A glutamate on a helix of the target, cytochrome c from Myxococcota, sits where several side chains of the starting nanobody converge. Its carboxylate can accept hydrogen bonds and pair with a positive charge, while its carbon stem offers a surface for packing.

Target sequence: MKIWSVLVAFALAGCTGASSTGITEKPCPTDSTLTYASFGQSFIQDNCLECHAHERPILSTQAQVKANASSILEEAVYTDAMPEKGSMSLAEREMLGEWLSCGAP

Starting nanobody: EVQLVESGGGLVQAGGSLRLSCAASGRTESIAFMGWFRQAPGKERTFVARIFGDSGRTYYADSVKGRFTISRDNAKNTVYLQMNSLKPEDTAIYYCAADLRRRELNFNLYWGQGTQVTVSS

A model of the two together, with the target as the first chain:
Amino acid sequence: MKIWSVLVAFALAGCTGASSTGITEKPCPTDSTLTYASFGQSFIQDNCLECHAHERPILSTQAQVKANASSILEEAVYTDAMPEKGSMSLAEREMLGEWLSCGAP
Amino acid sequence: EVQLVESGGGLVQAGGSLRLSCAASGRTESIAFMGWFRQAPGKERTFVARIFGDSGRTYYADSVKGRFTISRDNAKNTVYLQMNSLKPEDTAIYYCAADLRRRELNFNLYWGQGTQVTVSS
């Protein structure tokens, strides 16, 4: 029987108030139609830019979104840590996750 | 399969208003959002507005914010686009779209056939 070192899981879970959304990492669908122009620009503007136009990470451009995609996935897709007031629905988080999984094109 | 039928387009003078409707039928239970896109002659189809079915949250292109309002009749699978303060630049074919997040299919968007909006100066 192998003993796996249980490293840390317990130490961080209770501090943020964030919960799992149930969304998991998925590959980009081959026929995704989501682009910055058709989805991402308005979505990021309305959900993120009140704060992230001037707080790190800055998300004001497509390139900045691409550079921060892993953090956005973690905080707004796989968990509900962002936005701090949880107004994003499950369907909204799923669409954001798809767009980012495709490289935020 | 989902069918989308647009209505309400027409000719209006600048500064006027129109209300577009889009009725969805068929297997509508998997629709994640509905929305409107538009295509001016010789241009690409561009985003106008969308509404998410589970939250009712709405999103707008910058060029229409404050002038256009998308809404949904929850009982009828129908979305509306109220277009106020119309400008000649709003002249386009307006297409209804619905996104069906079907796990086993590669296609996510369904389109209506479009309704013409013409704004004269």
């Amino acid at each position: 029987m192998k003993i796996w070192s249980v490293l840390v899981a317990f130490a961080l879970a209770g501090c943020t108030g964030a919960s799992s959304t149930g969304i998991t990492e998925k590959p980009c669908p081959t026929d995704s139609t989501l682009t910055y122009a058709s989805f991402g620009q308005s979505f990021i503007q309305d959900n993120c830019l009140e704060c992230h136009a001037h707080e790190r990470p800055i998300l004001s451009t497509q390139a900045q979104v691409k550079a921060n995609a892993s953090s956005i996935l973690e905080e707004a897709v796989y968990t509900d840590a962002m936005p701090e007031k949880g107004s994003m629905s499950l369907a909204e988080r799923e669409m954001l996750g798809e767009w980012l999984s495709c490289g935020a094109p | 399969e989902v069918q989308l039928v647009e209505s309400g387009g027409g000719l209006v003078q600048a500064g006027g208003s129109l209300r577009l409707s889009c009725a969805a039928s068929g297997r509508t239970e998997s629709i994640a959002f509905m929305g409107w896109f538009r295509q001016a002659p010789g241009k690409e189809r561009t985003f106008v507005a969308r509404i998410f079915g589970d939250s009712g949250r709405t999103y707008y292109a910058d060029s229409v914010k404050g002038r256009f309002t998308i809404s949904r009749d929850n009982a009828k699978n129908t979305v509306y686009l109220q277009m106020n303060s119309l400008k000649p630049e709003d002249t386009a074919i307006y297409y209804c779209a619905a996104d069906l997040r079907r796990r086993e299919l590669n296609f996510n968007l369904y389109w209506g056939q479009g309704t013409q909006v013409t704004v004269s100066s």

All structures and binding outcomes here are computational predictions, and none has been measured. Residues are numbered sequentially along each chain, without an antibody numbering scheme.

The glutamate is Glu92, and the binder's CDR2 meets it with Phe52, Ser55, Arg57 and Tyr59. Each step starts from the best design so far, and only improvements are carried forward.

## Step 1: N106S and N108Q

With N106S and N108Q installed, the nanobody is predicted to bind about equally well. Neither CDR3 position touches the target steadily, before or after, which may explain the indifference. Both asparagines stay.

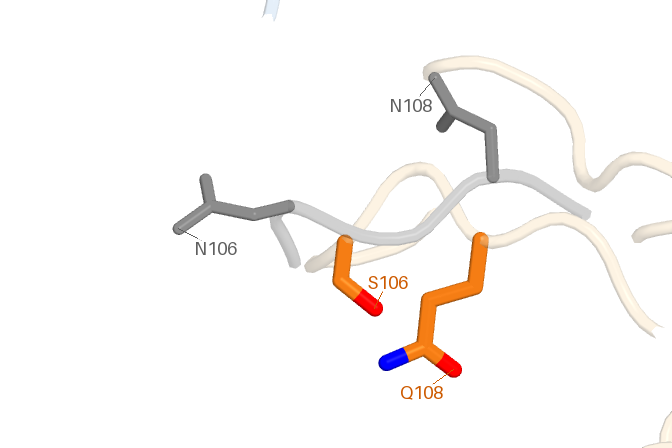
N106S and N108Q, with the old binder laid onto the new pose: old side chains are gray, new ones orange, and target residues blue, though none is near enough here. Here and below, any dashes link polar atoms that lie close in one sampled model; the text counts only contacts that most of the models share.

## Step 2: Y59L

For Y59L, the predicted outcome is a large loss of affinity. Tyr59 rests against the target's Ser42, Phe43, Asp46 and Glu92, and hydrogen-bonds to Asn47 and Glu92. The leucine variant cannot be placed reliably, plausibly because it lacks both the broad ring and the hydroxyl.

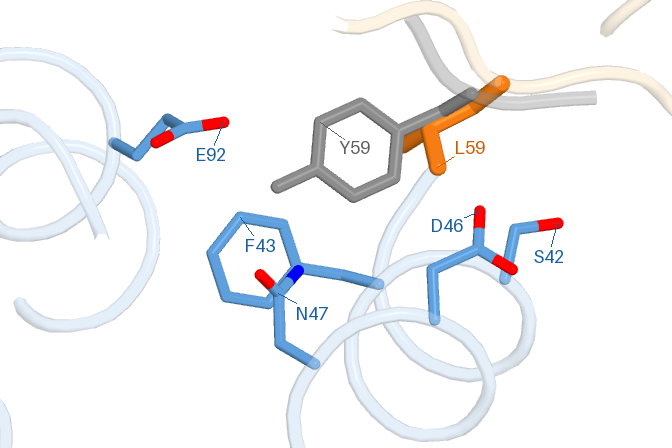
Y59L beside target Ser42, Phe43, Asp46, Asn47 and Glu92.

## Step 3: S55I

When you put S55I into the binder, predicted affinity falls sharply. Ser55 hydrogen-bonds to target Glu92, and no dependable binding mode emerges with isoleucine. A bulky, branched hydrocarbon may fit poorly beside that carboxylate.

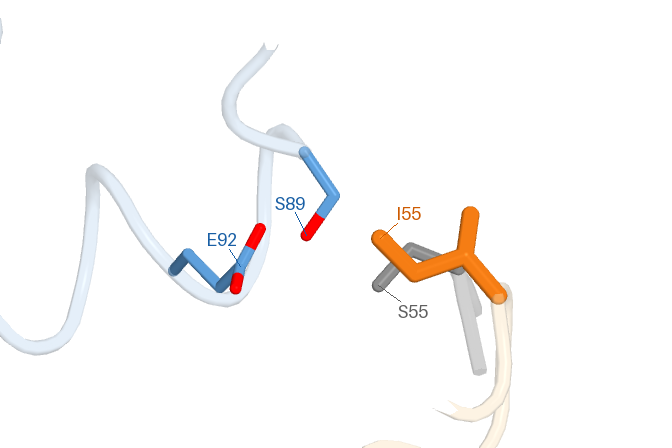
S55I near target Ser89 and Glu92.

## Step 4: R50L and D99L

With R50L and D99L installed, the binder is expected to be far inferior. Arg50 in CDR2 hydrogen-bonds to the backbone of target Ser38 and lies against Phe39, while Asp99 in CDR3 only grazes Met95. The variant's placement is uncertain. Arg50 has more to lose, but the two effects cannot be separated.

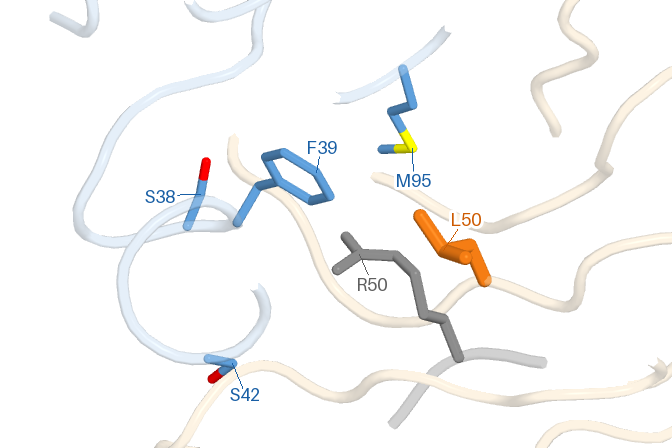
R50L with target Ser38, Phe39, Ser42 and Met95.

## Step 5: R57A

For R57A, the prediction is a loss of affinity. Arg57 lies along target Glu92, forms a salt bridge with it and hydrogen-bonds to Asn47. Alanine has neither the reach nor the charge for this, a likely reason the variant finds no convincing fit.

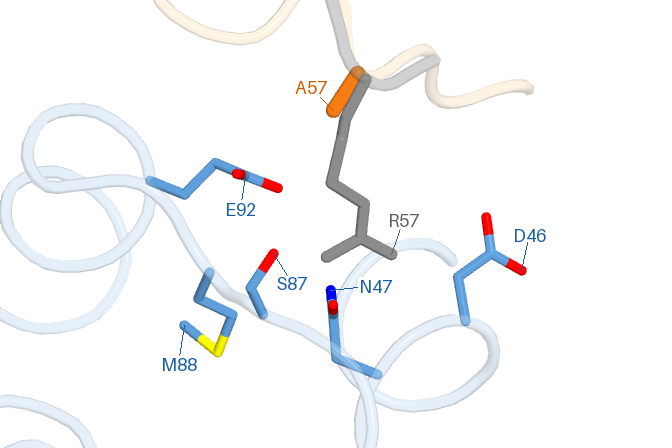
R57A among target Asp46, Asn47, Ser87, Met88 and Glu92.

## Step 6: L105G

When you put L105G into CDR3, modelled affinity rises, and the substitution is kept. Neither residue has a lasting target contact. Elsewhere, binder Arg102 gains a salt bridge to target Asp31, so glycine's flexibility may let the loop settle differently. Binder Ser55 also loses its hydrogen bond to Glu92, suggesting that S55I suffers from more than a missing bond.

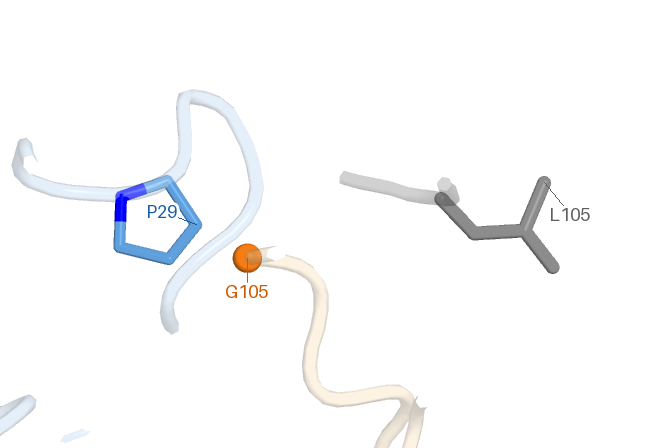
L105G near target Pro29, with the old binder laid onto the new pose.

## Step 7: D99E

With D99E installed, the binder is predicted to be superior and becomes the best design so far. Aspartate only brushes target Met95, while the longer glutamate comes near target Glu98. Like charges should repel, so these contacts do not explain the gain.

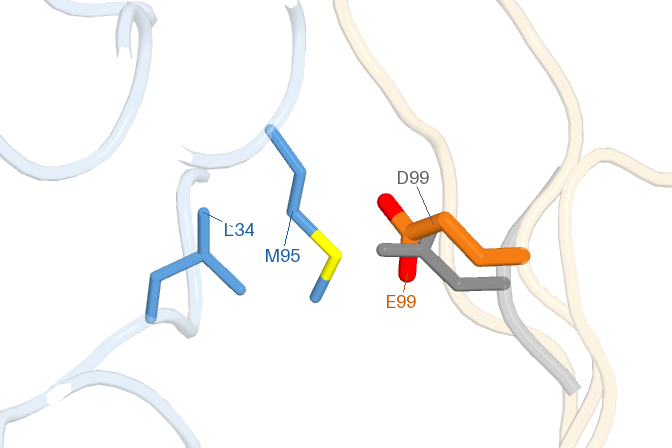
D99E beside target Leu34 and Met95.

## Step 8: R102I

For R102I, the computed outcome is a large loss of affinity. The salt bridge from CDR3 to Asp31, in a target loop, disappears, and isoleucine makes no stable contact in its place. This position appears to need a long, positive side chain.

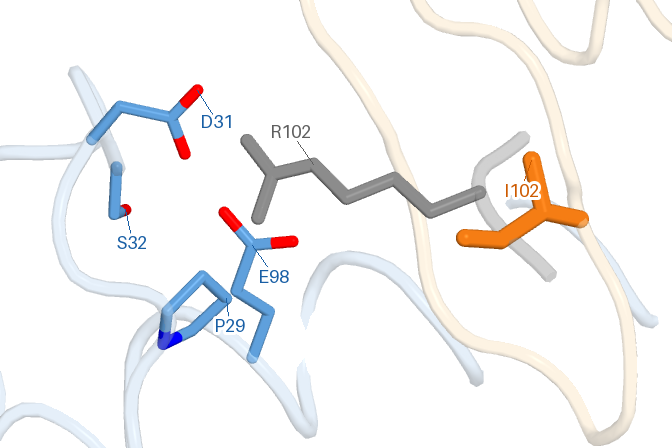
R102I with target Pro29, Asp31, Ser32 and Glu98.

## Step 9: R50K and D54Y

When you put R50K and D54Y into CDR2, predicted affinity drops steeply. Arg50 holds the target's Ser38 and Phe39, and Asp54 hydrogen-bonds to Ser89 and the backbone of Ala91. The variant has no well-defined bound position. Lysine keeps the charge without arginine's flat, forked tip, and tyrosine is much larger than aspartate, so either could be responsible.

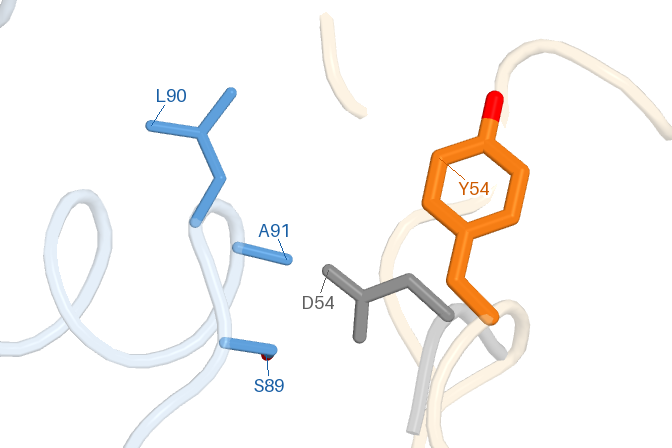
D54Y near target Ser89, Leu90 and Ala91, with the variant laid onto the earlier design's pose.

## Step 10: Y59R

With Y59R installed, the binder is modelled as far inferior. Arginine might seem suited to the target's Asp46 and Glu92, yet no reliable complex emerges. Together with Y59L, this suggests that neither charge nor hydrophobicity replaces a rigid ring tipped with a hydroxyl.

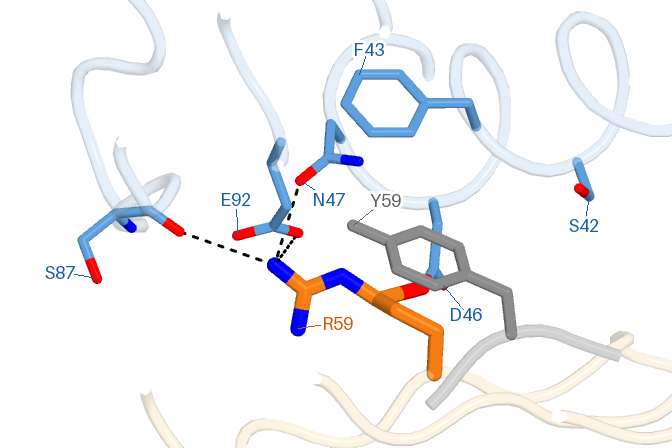
Y59R among target Ser42, Phe43, Asp46, Asn47, Ser87 and Glu92.

## Step 11: D54E

For D54E, the predicted outcome is a large loss of affinity. Asp54 bonds to target Ser89 and Ala91 where a loop turns into a helix, a favorable place for a carboxylate. Glutamate keeps the charge, but the variant's placement becomes uncertain. Its extra methylene probably spoils the hydrogen-bond geometry.

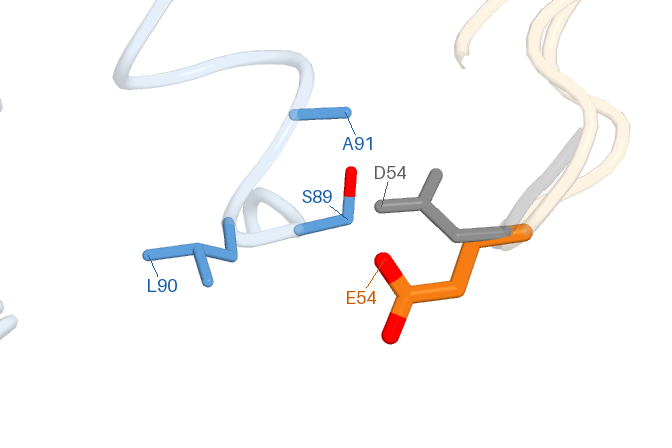
D54E beside target Ser89, Leu90 and Ala91.

## Step 12: D54E and G105M

When you put D54E and G105M in together, computed affinity falls sharply. Asp54's bonds are again at stake, while Gly105 only skims target Glu94, and the variant cannot be positioned with confidence. D54E alone produces a large loss, so we learn only that methionine does not rescue it.

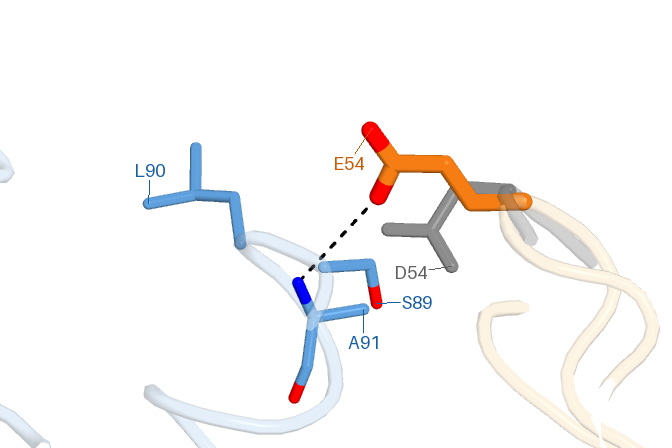
D54E in the double variant, with target Ser89, Leu90 and Ala91.

## Step 13: N106S and N108Q

With N106S and N108Q installed, the binder is now predicted to be superior, and both are kept. Position 106 rests on target Pro29 before and after, while position 108 gives up a faint contact with Asp31. These contacts do not explain the gain. The same pair is neutral in step 1, so its effect seems to depend on a CDR3 altered by L105G and D99E.

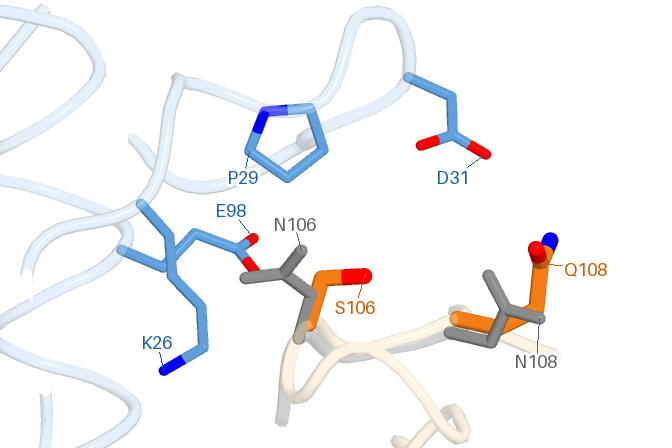
N106S and N108Q with target Lys26, Pro29, Asp31 and Glu98.

## Step 14: F52Y

For F52Y, the prediction is a large loss of affinity. Both rings sit against the target's Ala91, Glu92 and Met95, so the contacts offer no explanation. One possibility is that the added hydroxyl is buried without a hydrogen-bond partner.

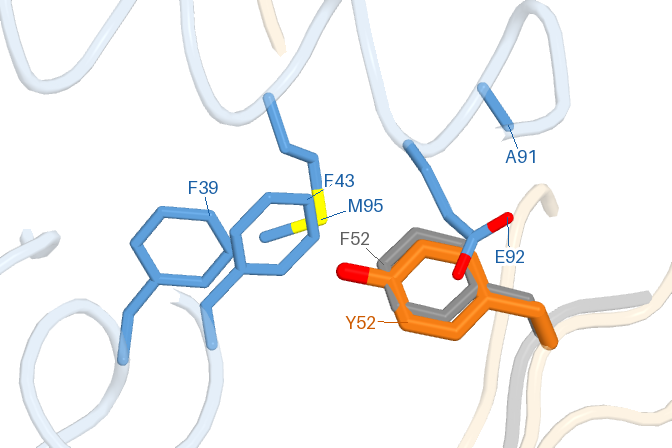
F52Y among target Phe39, Phe43, Ala91, Glu92 and Met95.

## Step 15: R101S

When you put R101S into CDR3, predicted affinity falls. Arginine forms a salt bridge with target Glu94, whereas serine makes no persistent contact. Binder Arg50 gains packing against Met95, apparently too little to repay the lost charge pair.

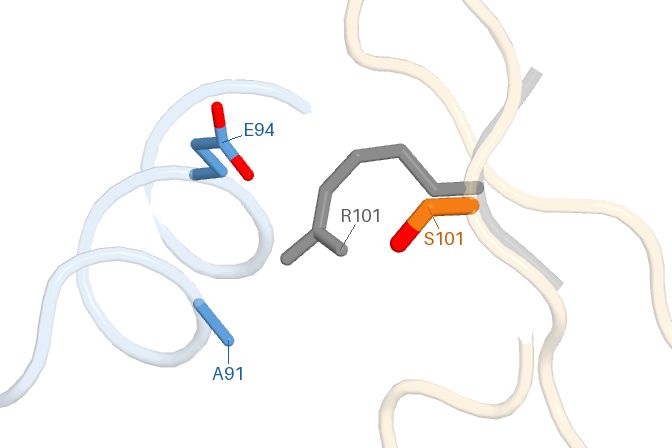
R101S near target Ala91 and Glu94.

## Step 16: E99V

With E99V installed, the binder is expected to be far inferior. Glu99 by now lightly touches the target's Thr33, Leu34 and Met95, and valine settles against Met95. Meanwhile, binder Arg50 gains a hydrogen bond to Ser42, and Tyr59 loses its packing on Glu92. Glutamate outperforms both aspartate and valine, perhaps because its length and polarity help position the surrounding interface.

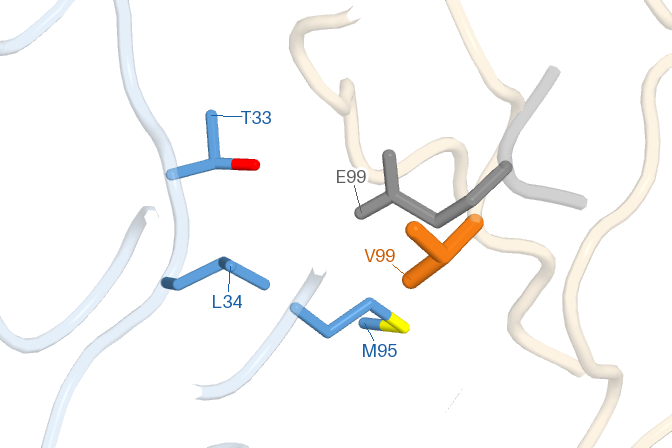
E99V beside target Thr33, Leu34 and Met95.

## Step 17: F33V

For F33V, the predicted outcome is a gain of affinity, and the substitution is kept. This CDR1 position lies against target Met95 with either side chain. Binder Glu104 gains packing and a backbone hydrogen bond with target Lys26, while Ser106 leaves Pro29. The smaller valine may give CDR3 room to shift.

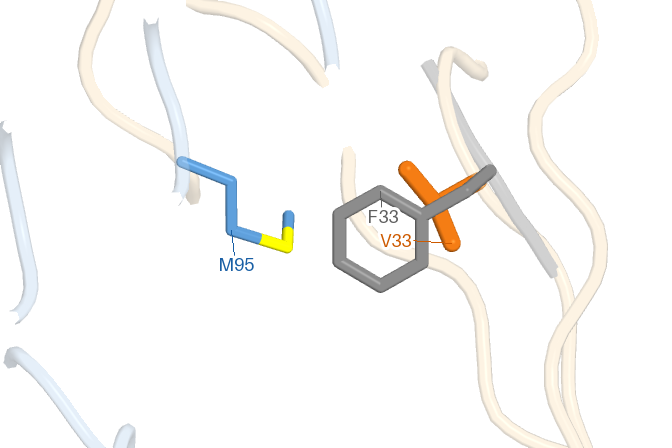
F33V beside target Met95.

## What this target wants

The best design overall carries F33V, D99E, L105G, N106S and N108Q. It is predicted to bind far better than the starting nanobody, through a confidently modelled interface.

Final sequence: EVQLVESGGGLVQAGGSLRLSCAASGRTESIAVMGWFRQAPGKERTFVARIFGDSGRTYYADSVKGRFTISRDNAKNTVYLQMNSLKPEDTAIYYCAAELRRREGSFQLYWGQGTQVTVSS

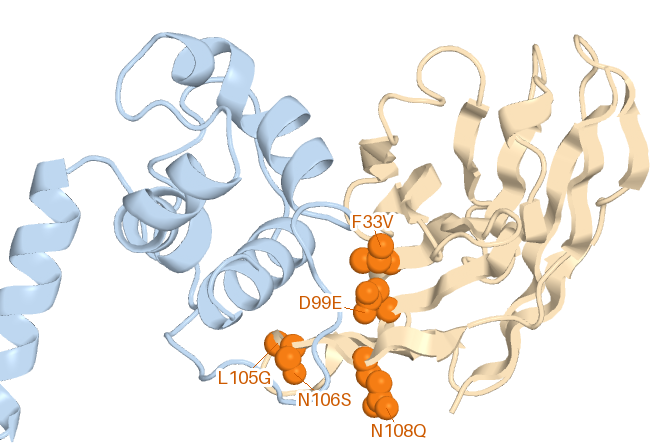
The final complex, with the target pale blue, the binder pale orange and side chains that differ from the start as orange spheres.

The predictions favor a precisely fitted CDR2. Around target Glu92, they call for Tyr59's ring and hydroxyl, Arg57's reach and charge, and Phe52's plain aromatic ring. They also prefer a short carboxylate at binder position 54, facing Ser89 and Ala91, and a small serine at 55. Arg50 engages target Ser38 and Phe39 and looks worth keeping, though it is never changed alone.

In CDR3, the predictions favor arginines at 101 and 102 to pair with target Glu94 and Asp31, with glutamate at 99, glycine at 105 and, in that setting, Ser106 and Gln108 together. In CDR1, a compact hydrophobic residue at 33 suits target Met95.

The changes to avoid are removing those salt bridges, placing a branched hydrocarbon at 55 or 99, and assuming that a conservative substitution is safe. One extra methylene at 54 or one hydroxyl at 52 brings a large predicted loss.